Q: What chemical problem does this site pose?

A: The target, a nuclear transport factor 2 family protein from Hyphomicrobiales, presents aromatic and aliphatic side chains bordered by charges. A binder must cover the greasy surface without stranding polar groups away from water. Structures and binding outcomes here are all predicted, never measured.

Q: The target sequence is: MNDVKILNAEELLLRSLELLPRDLDTWVALFAEDAVFELPYAGTFDAPTRRDGREAILGGMTWFMSLINDLKIGDVTVHTVAGRDAVVAEYAATGKMSANGRSFDQIYIVRVEARDGLIIHFTEYFDTLRFKNHLEG
The starting nanobody, our initial template, is: QVQLVESGGGLVQAGGSLRLSCTASGRTFGNTANAWFRQAPGKEREFLATVLWNDGYEYYMDSVKGRFTISRDKGKNTVYLQMDSLKPEDTAVYYCTAFPRSGGNKLYWGQGTQVTVSS

Here is the predicted structure of the unmutated complex.
């Protein structure tokens, strides 16, 4: 009973990007119970820059996913961090705004750190002006 | 299955106030993001405000910030939008939404309630 594969940071990131558009419950289970999700630039529109624990992380992501239909993630480039179970990645997302069906697009840089097959720290950098403009239409 | 019903719309003079309510049948709002949107005549529907059910985090678009307040009452399984200092340009159909964490990443919409602000 010992052949369970423990995912590393790269595998966890790629799995998270696959799950995010379709299954938030399974997506959040990739995180450790006490994981940290950071959004260092989110303060520019008075949103929290840090969420601690699965429930807070899930809550923030449910808001994002409520605004965007048909989310698709692509153009993924992953950079491993030497000596750590961690990656930095770049990717893009597209979709449609729930409000009016207009196109949504965004670009990201993220840092993901893992331990024992779970994400313990996820830091996301995104274009906040682009996001705000999509909300305003 | 979530069915959402808005109420509290109506006619009000500019400068006045209204409180909209949104109740759910079938499921509680637990573990959801709840929001209000509106669609004015001849315009596209727009996002206004959200509240996260569990921790109460609130976010407002600049056009309504300071005038509108979103809130929830967990005991009544209800989300509210308090609208103060209403302007004629706030005239619209107002929709509530719920995005429950389970249920296949699906946003649920109410049928809408009309708000008309006379000058």
């Amino acid at each position: 009973m010992n052949d369970v594969k423990i995912l590393n940071a790269e595998e966890l990131l790629l799995r998270s990007l696959e799950l995010l558009p379709r299954d938030l419950d399974t997506w959040v289970a990739l995180f450790a119970e006490d994981a940290v999700f950071e959004l260092p630039y989110a303060g520019t529109f008075d949103a929290p820059t840090r969420r601690d624990g699965r429930e807070a992380i899930l809550g923030g992501m449910t808001w994002f996913m409520s605004l965007i239909n048909d989310l698709k993630i692509g153009d993924v480039t992953v950079h491993t961090v030497a000596g750590r179970d961690a990656v930095v990645a770049e990717y893009a997302a597209t979709g449609k705004m729930s409000a009016n069906g207009r196109s949504f697009d965004q670009i990201y840089i993220v840092r993901v750190e893992a331990r024992d097959g779970l994400i313990i720290h996820f830091t996301e950098y995104f274009d906040t002006l682009r996001f705000k403009n999509h909300l305003e239409g | 299955q979530v069915q959402l019903v808005e109420s509290g719309g109506g006619l009000v003079q500019a400068g006045g106030s209204l409180r909209l309510s949104c109740t759910a049948s079938g499921r509680t709002f637990g573990n959801t993001a709840n929001a209000w949107f509106r669609q004015a005549p001849g315009k596209e529907r727009e996002f206004l405000a959200t509240v996260l059910w569990n921790d109460g985090y609130e976010y407002y678009m600049d056009s309504v910030k300071g005038r509108f307040t979103i809130s929830r009452d967990k005991g009544k399984n209800t989300v509210y939008l308090q609208m103060d200092s209403l302007k004629p340009e706030d005239t619209a159909v107002y929709y509530c939404t719920a995005f429950p964490r389970s249920g296949g990443n699906k946003l649920y919409w109410g049928q809408g309630t009309q708000v008309t602000v006379s000058s």
How do they meet?

A: Numbering each chain sequentially, the binder's CDR2 lies around target W63, while CDR3 reaches from target L20 to S66. Framework residues add packing and salt bridges.

Q: Is the Y57L candidate a stronger binder?

A: No, it is predicted to be weaker. In CDR2, Y57 rests against target A47, P48 and W63, whereas leucine reaches only P48. A broad ring probably spans this patch better.

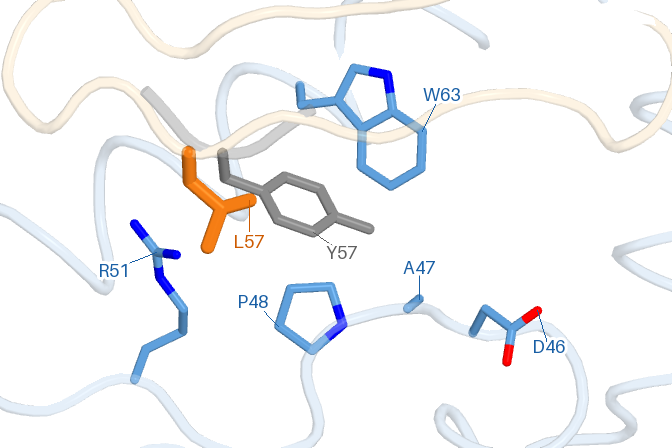
Y57L near target A47, P48 and W63, with the old side chain gray, the new orange and target residues blue. In every panel, a dashed line is a polar contact in that particular model; the discussion ignores those that don't recur across predictions.

Q: How does T50E affect the thermodynamic favourability of binding?

A: Predicted favourability drops sharply. T50, in CDR2, sits against target W63. Glutamate yields no reliable pose, so its contacts are unknown, but burying a charge beside that ring could be costly.

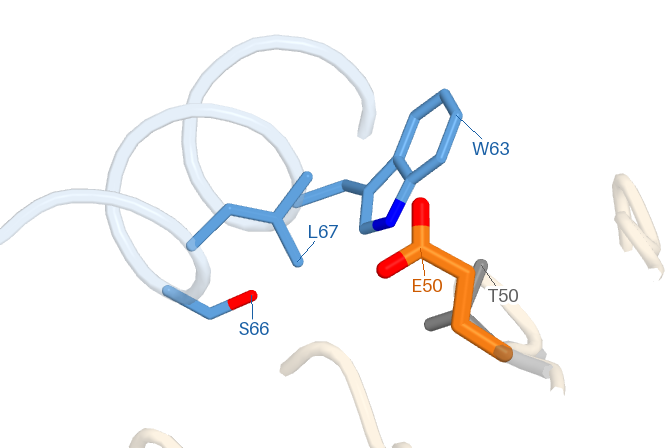
T50E laid onto the earlier pose, near target W63, S66 and L67.

Q: Does G104R disrupt association with the target?

A: No, modelled association is about the same. This CDR3 glycine has no lasting contact, and arginine only grazes target R22. The template stays.

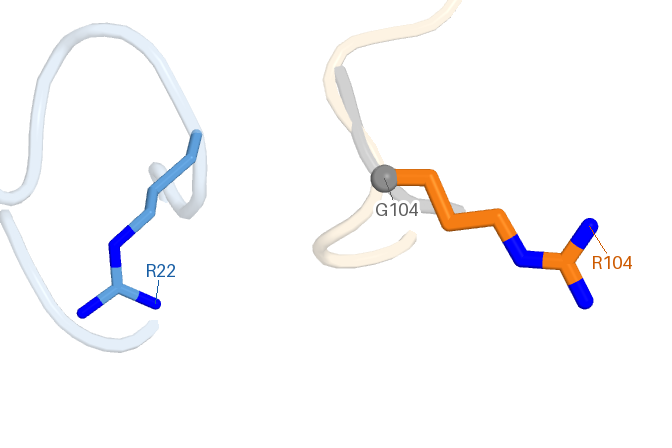
G104R beside target R22.

Q: Does N54T hurt binding?

A: Yes, it is predicted to. N54, in CDR2, brushes target E55, while threonine packs against E55 and G59. Elsewhere, binder A33 loses target T62 and binder N105 loses a backbone hydrogen bond, which may outweigh the added packing.

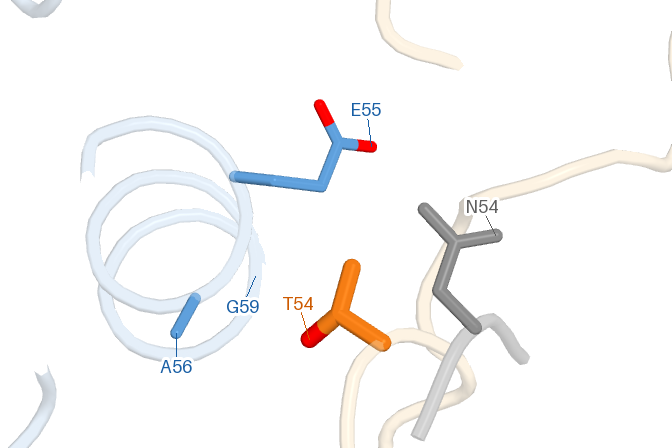
N54T near target E55, A56 and G59.

Q: Does Y57W make a stronger binder?

A: Yes, stronger in prediction, and it becomes the template. Tryptophan keeps target P48 and W63 but gives up A47, while binder F47 gains W63. The contacts alone don't explain the gain, though a larger ring may cover the patch more fully.

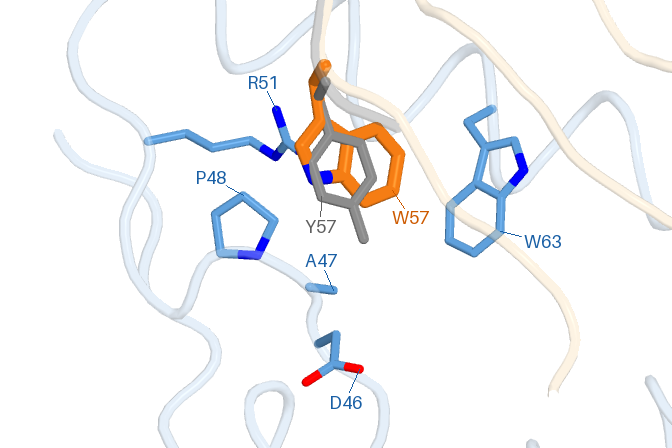
Y57W near target A47, P48 and W63.

Q: What does N54L do to the favourability of binding?

A: Computed favourability falls steeply. In this template, N54 hydrogen-bonds to target E55. Leucine packs against E55 and A56 but cannot donate that bond, so a carboxylate probably makes a poor neighbour for it.

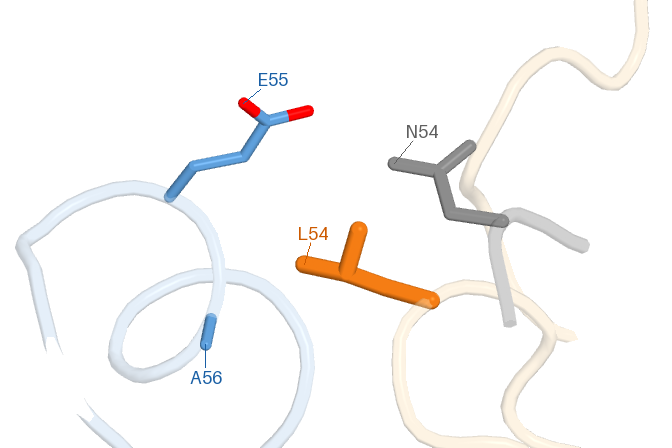
N54L near target E55 and A56, with the old binder laid onto the new pose.

Q: Does T50L+F99Q disrupt association?

A: Yes, predicted association suffers. Leucine still touches target W63, and glutamine retains the contacts of CDR3's F99 with target T62, M65 and S66. Extra bulk at 50 or loss of the ring at 99 could be responsible.

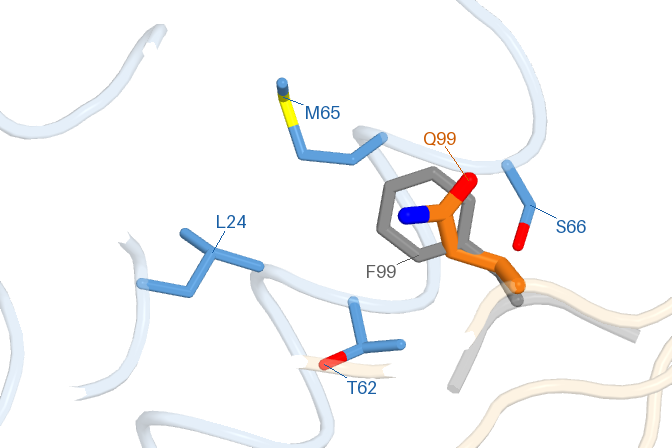
F99Q near target L24, T62, M65 and S66.

Q: Does S102G hurt binding?

A: No, it is expected to help, and the template adopts it. Serine has no stable contact, whereas glycine's backbone hydrogen-bonds to target D25, perhaps because CDR3 can bend more freely. Binder D55 also gains a salt bridge with target R51.

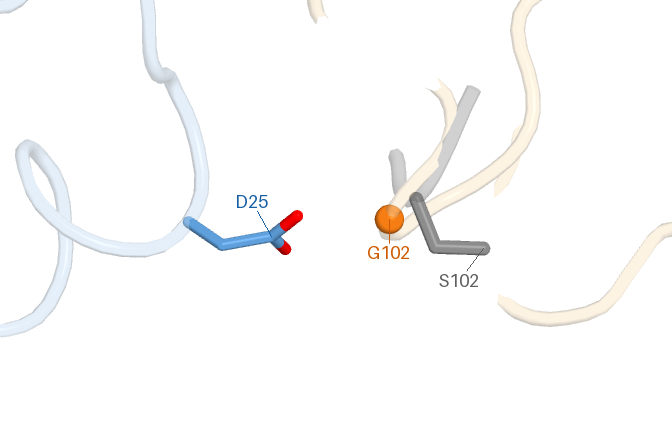
S102G beside target D25.

Q: Is the A33V+F99K candidate stronger?

A: No, it is modelled as weaker. Valine, in CDR1, keeps alanine's contacts with target T62 and W63. Lysine keeps target T62, M65 and S66 but loses L24, and binder G102 loses its bond to target D25. A charge may suit this patch poorly, though neither substitution is isolated.

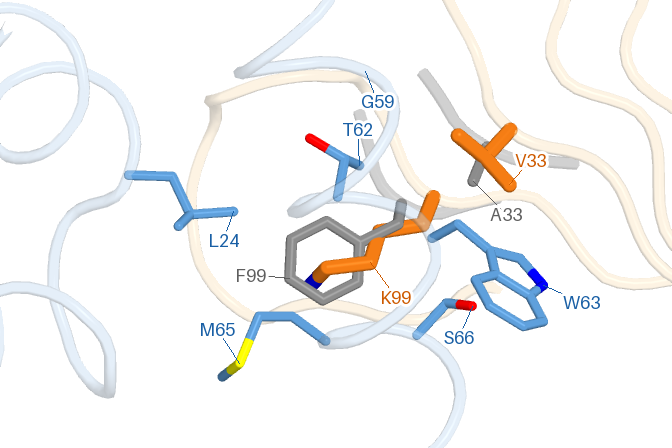
A33V+F99K near target L24, T62, W63, M65 and S66.

Q: How does G30D+A33V affect favourability?

A: It is essentially unaffected in prediction, so the template stays. CDR1 position 30 has no persistent contact either way, and valine again meets target T62 and W63. That apparent tolerance points toward lysine as the previous candidate's problem.

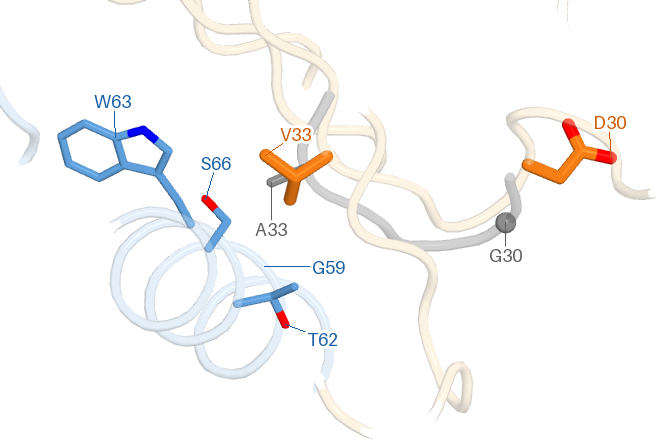
G30D+A33V, with target G59, T62, W63 and S66.

Q: Does Y59M disrupt association?

A: Yes, according to the prediction. Y59, in CDR2, packs against target F45 and W63 and hydrogen-bonds to the F45 backbone. Methionine retains only W63, suggesting that the ring and its hydroxyl are useful.

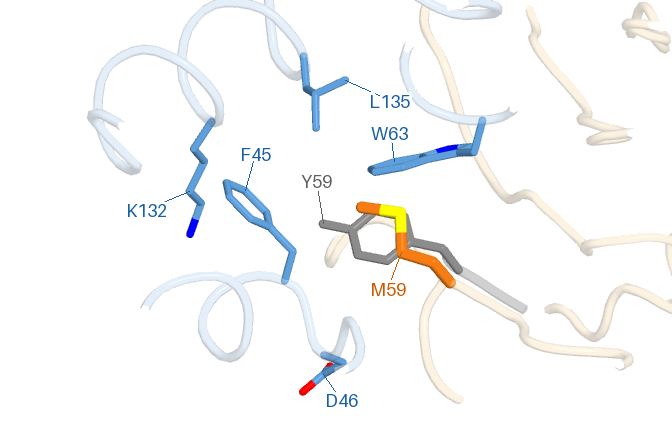
Y59M near target F45, D46 and W63.

Q: Does N31G+T50K hurt binding?

A: Yes, predicted binding is much worse. Glycine, in CDR1, loses asparagine's hydrogen bond to target E55 and only skims T62. Lysine keeps target W63, adds L67, and hydrogen-bonds to S66 and the W63 backbone. Those bonds may not repay burying a charge, but the loss at 31 could also matter.

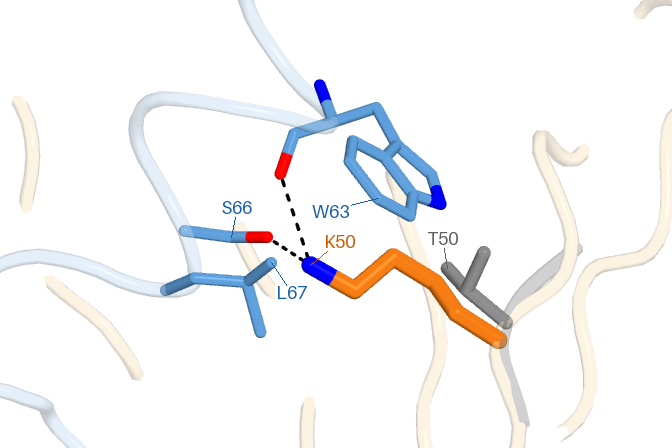
T50K near target W63, S66 and L67.

Q: Is L52F+R101F a stronger binder?

A: No, it is computed to be weaker. In CDR2, F52 extends leucine's contact with target G59 to L58 and T62. In CDR3, R101 forms salt bridges with target D25 and E55 and touches L58, while phenylalanine holds no contact. Binder D55 also loses its bridge to target R51. The blame cannot be apportioned.

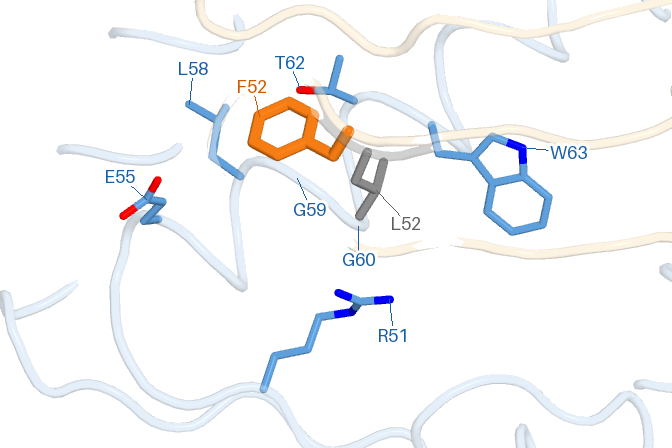
L52F near target L58, G59 and T62.

Q: How does favourability respond to T50S+R101A?

A: It goes up in prediction, and both substitutions enter the template. Serine replaces threonine's packing on target W63 with a hydrogen bond. Alanine keeps target L58 but loses both salt bridges, and binder G102 lets go of target D25. Those bridges therefore seem dispensable in this pairing, though neither substitution earns the credit alone.

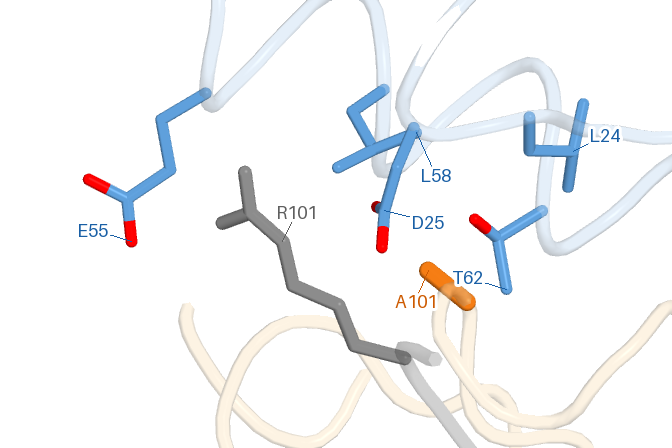
R101A near target D25, E55 and L58.

Q: Does F99Y disrupt association?

A: No, predicted association hardly changes, and the template keeps F99. Both rings lie against target T62, M65 and S66, and the hydroxyl finds no evident partner.

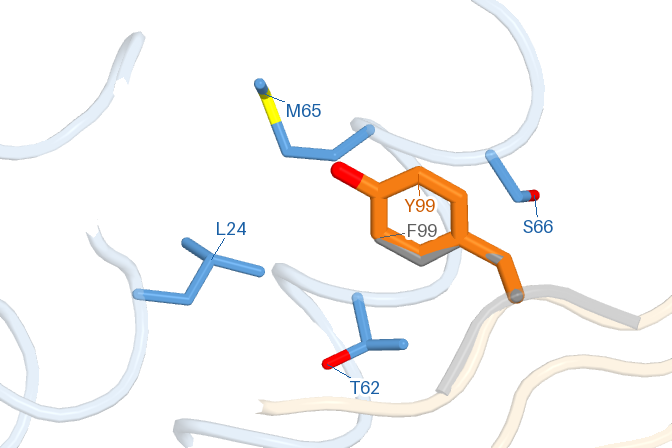
F99Y near target T62, M65 and S66.

Q: Does F99D hurt binding?

A: Yes, severely in the model. Aspartate keeps target T62 and S66 but loses M65, while binder A101 and N105 also shed contacts. A short, charged side chain probably cannot replace the ring's nonpolar surface.

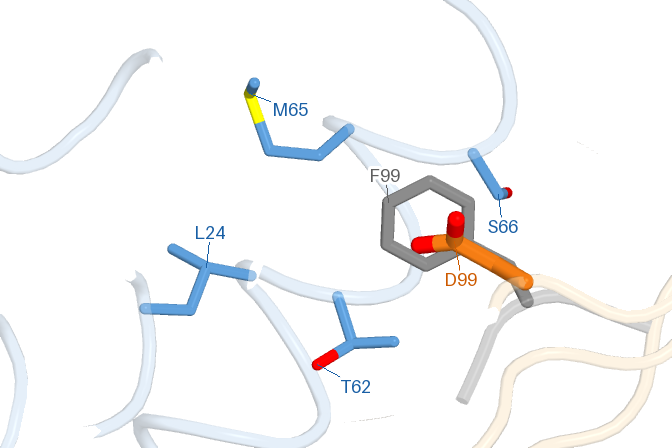
F99D near target T62, M65 and S66.

Q: Is S50W+F99N a stronger binder?

A: No, it is predicted to be far weaker. Tryptophan trades serine's hydrogen bond for packing against target W63, L67, F131 and L135. Asparagine loses target T62 and M65, touching W63 and S66 instead. Two framework hydrogen bonds also vanish. Crowding at 50 may shift the binder, and the missing ring may contribute.

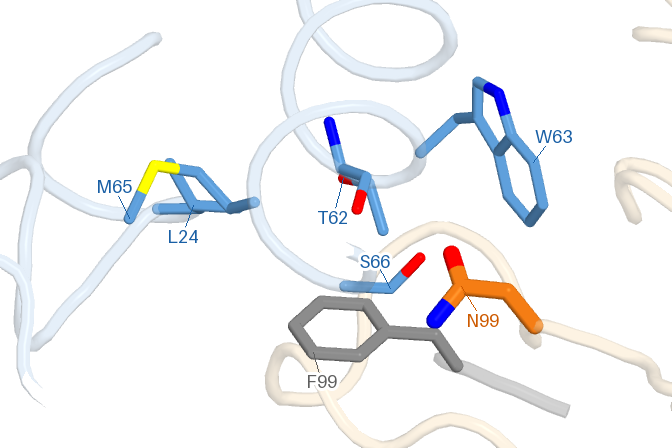
F99N near target T62, W63, M65 and S66.

Q: Which design is best overall?

A: The one carrying T50S+Y57W+R101A+S102G, predicted to bind far better than the start, with a confidently modelled interface. Its sequence is: QVQLVESGGGLVQAGGSLRLSCTASGRTFGNTANAWFRQAPGKEREFLASVLWNDGWEYYMDSVKGRFTISRDKGKNTVYLQMDSLKPEDTAVYYCTAFPAGGGNKLYWGQGTQVTVSS

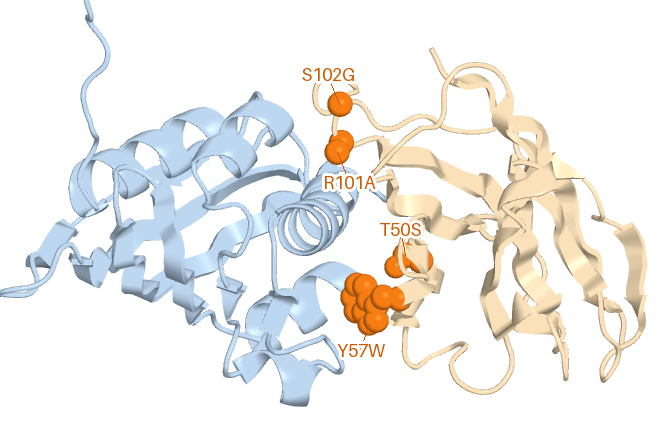
The final complex, with the target pale blue, the binder pale orange and side chains differing from the start as orange spheres.

Q: What does this target want from a binder?

A: The predictions favor aromatic side chains at three binder positions: tryptophan at 57 over target P48 and W63, tyrosine at 59 against F45 and W63, and phenylalanine or tyrosine at 99 across T62, M65 and S66. They favor a small hydroxyl-bearing residue at 50 beside target W63, asparagine at 54 near target E55, glycine at 102, and alanine at 101 when paired with S50.

Around this core, binder D55 pairs with target R51, and binder N105 bonds to the target backbone at L20 and P21. Framework E44, D62 and K65 bridge to target R102, K132 and D46, though no substitution tests these contacts.

The predictions argue against bulk or charge at 50, leucine or threonine at 54, and nonaromatic replacements at 57, 59 or 99, although several of these appear only in paired substitutions. Extra contacts alone do not ensure better predicted binding.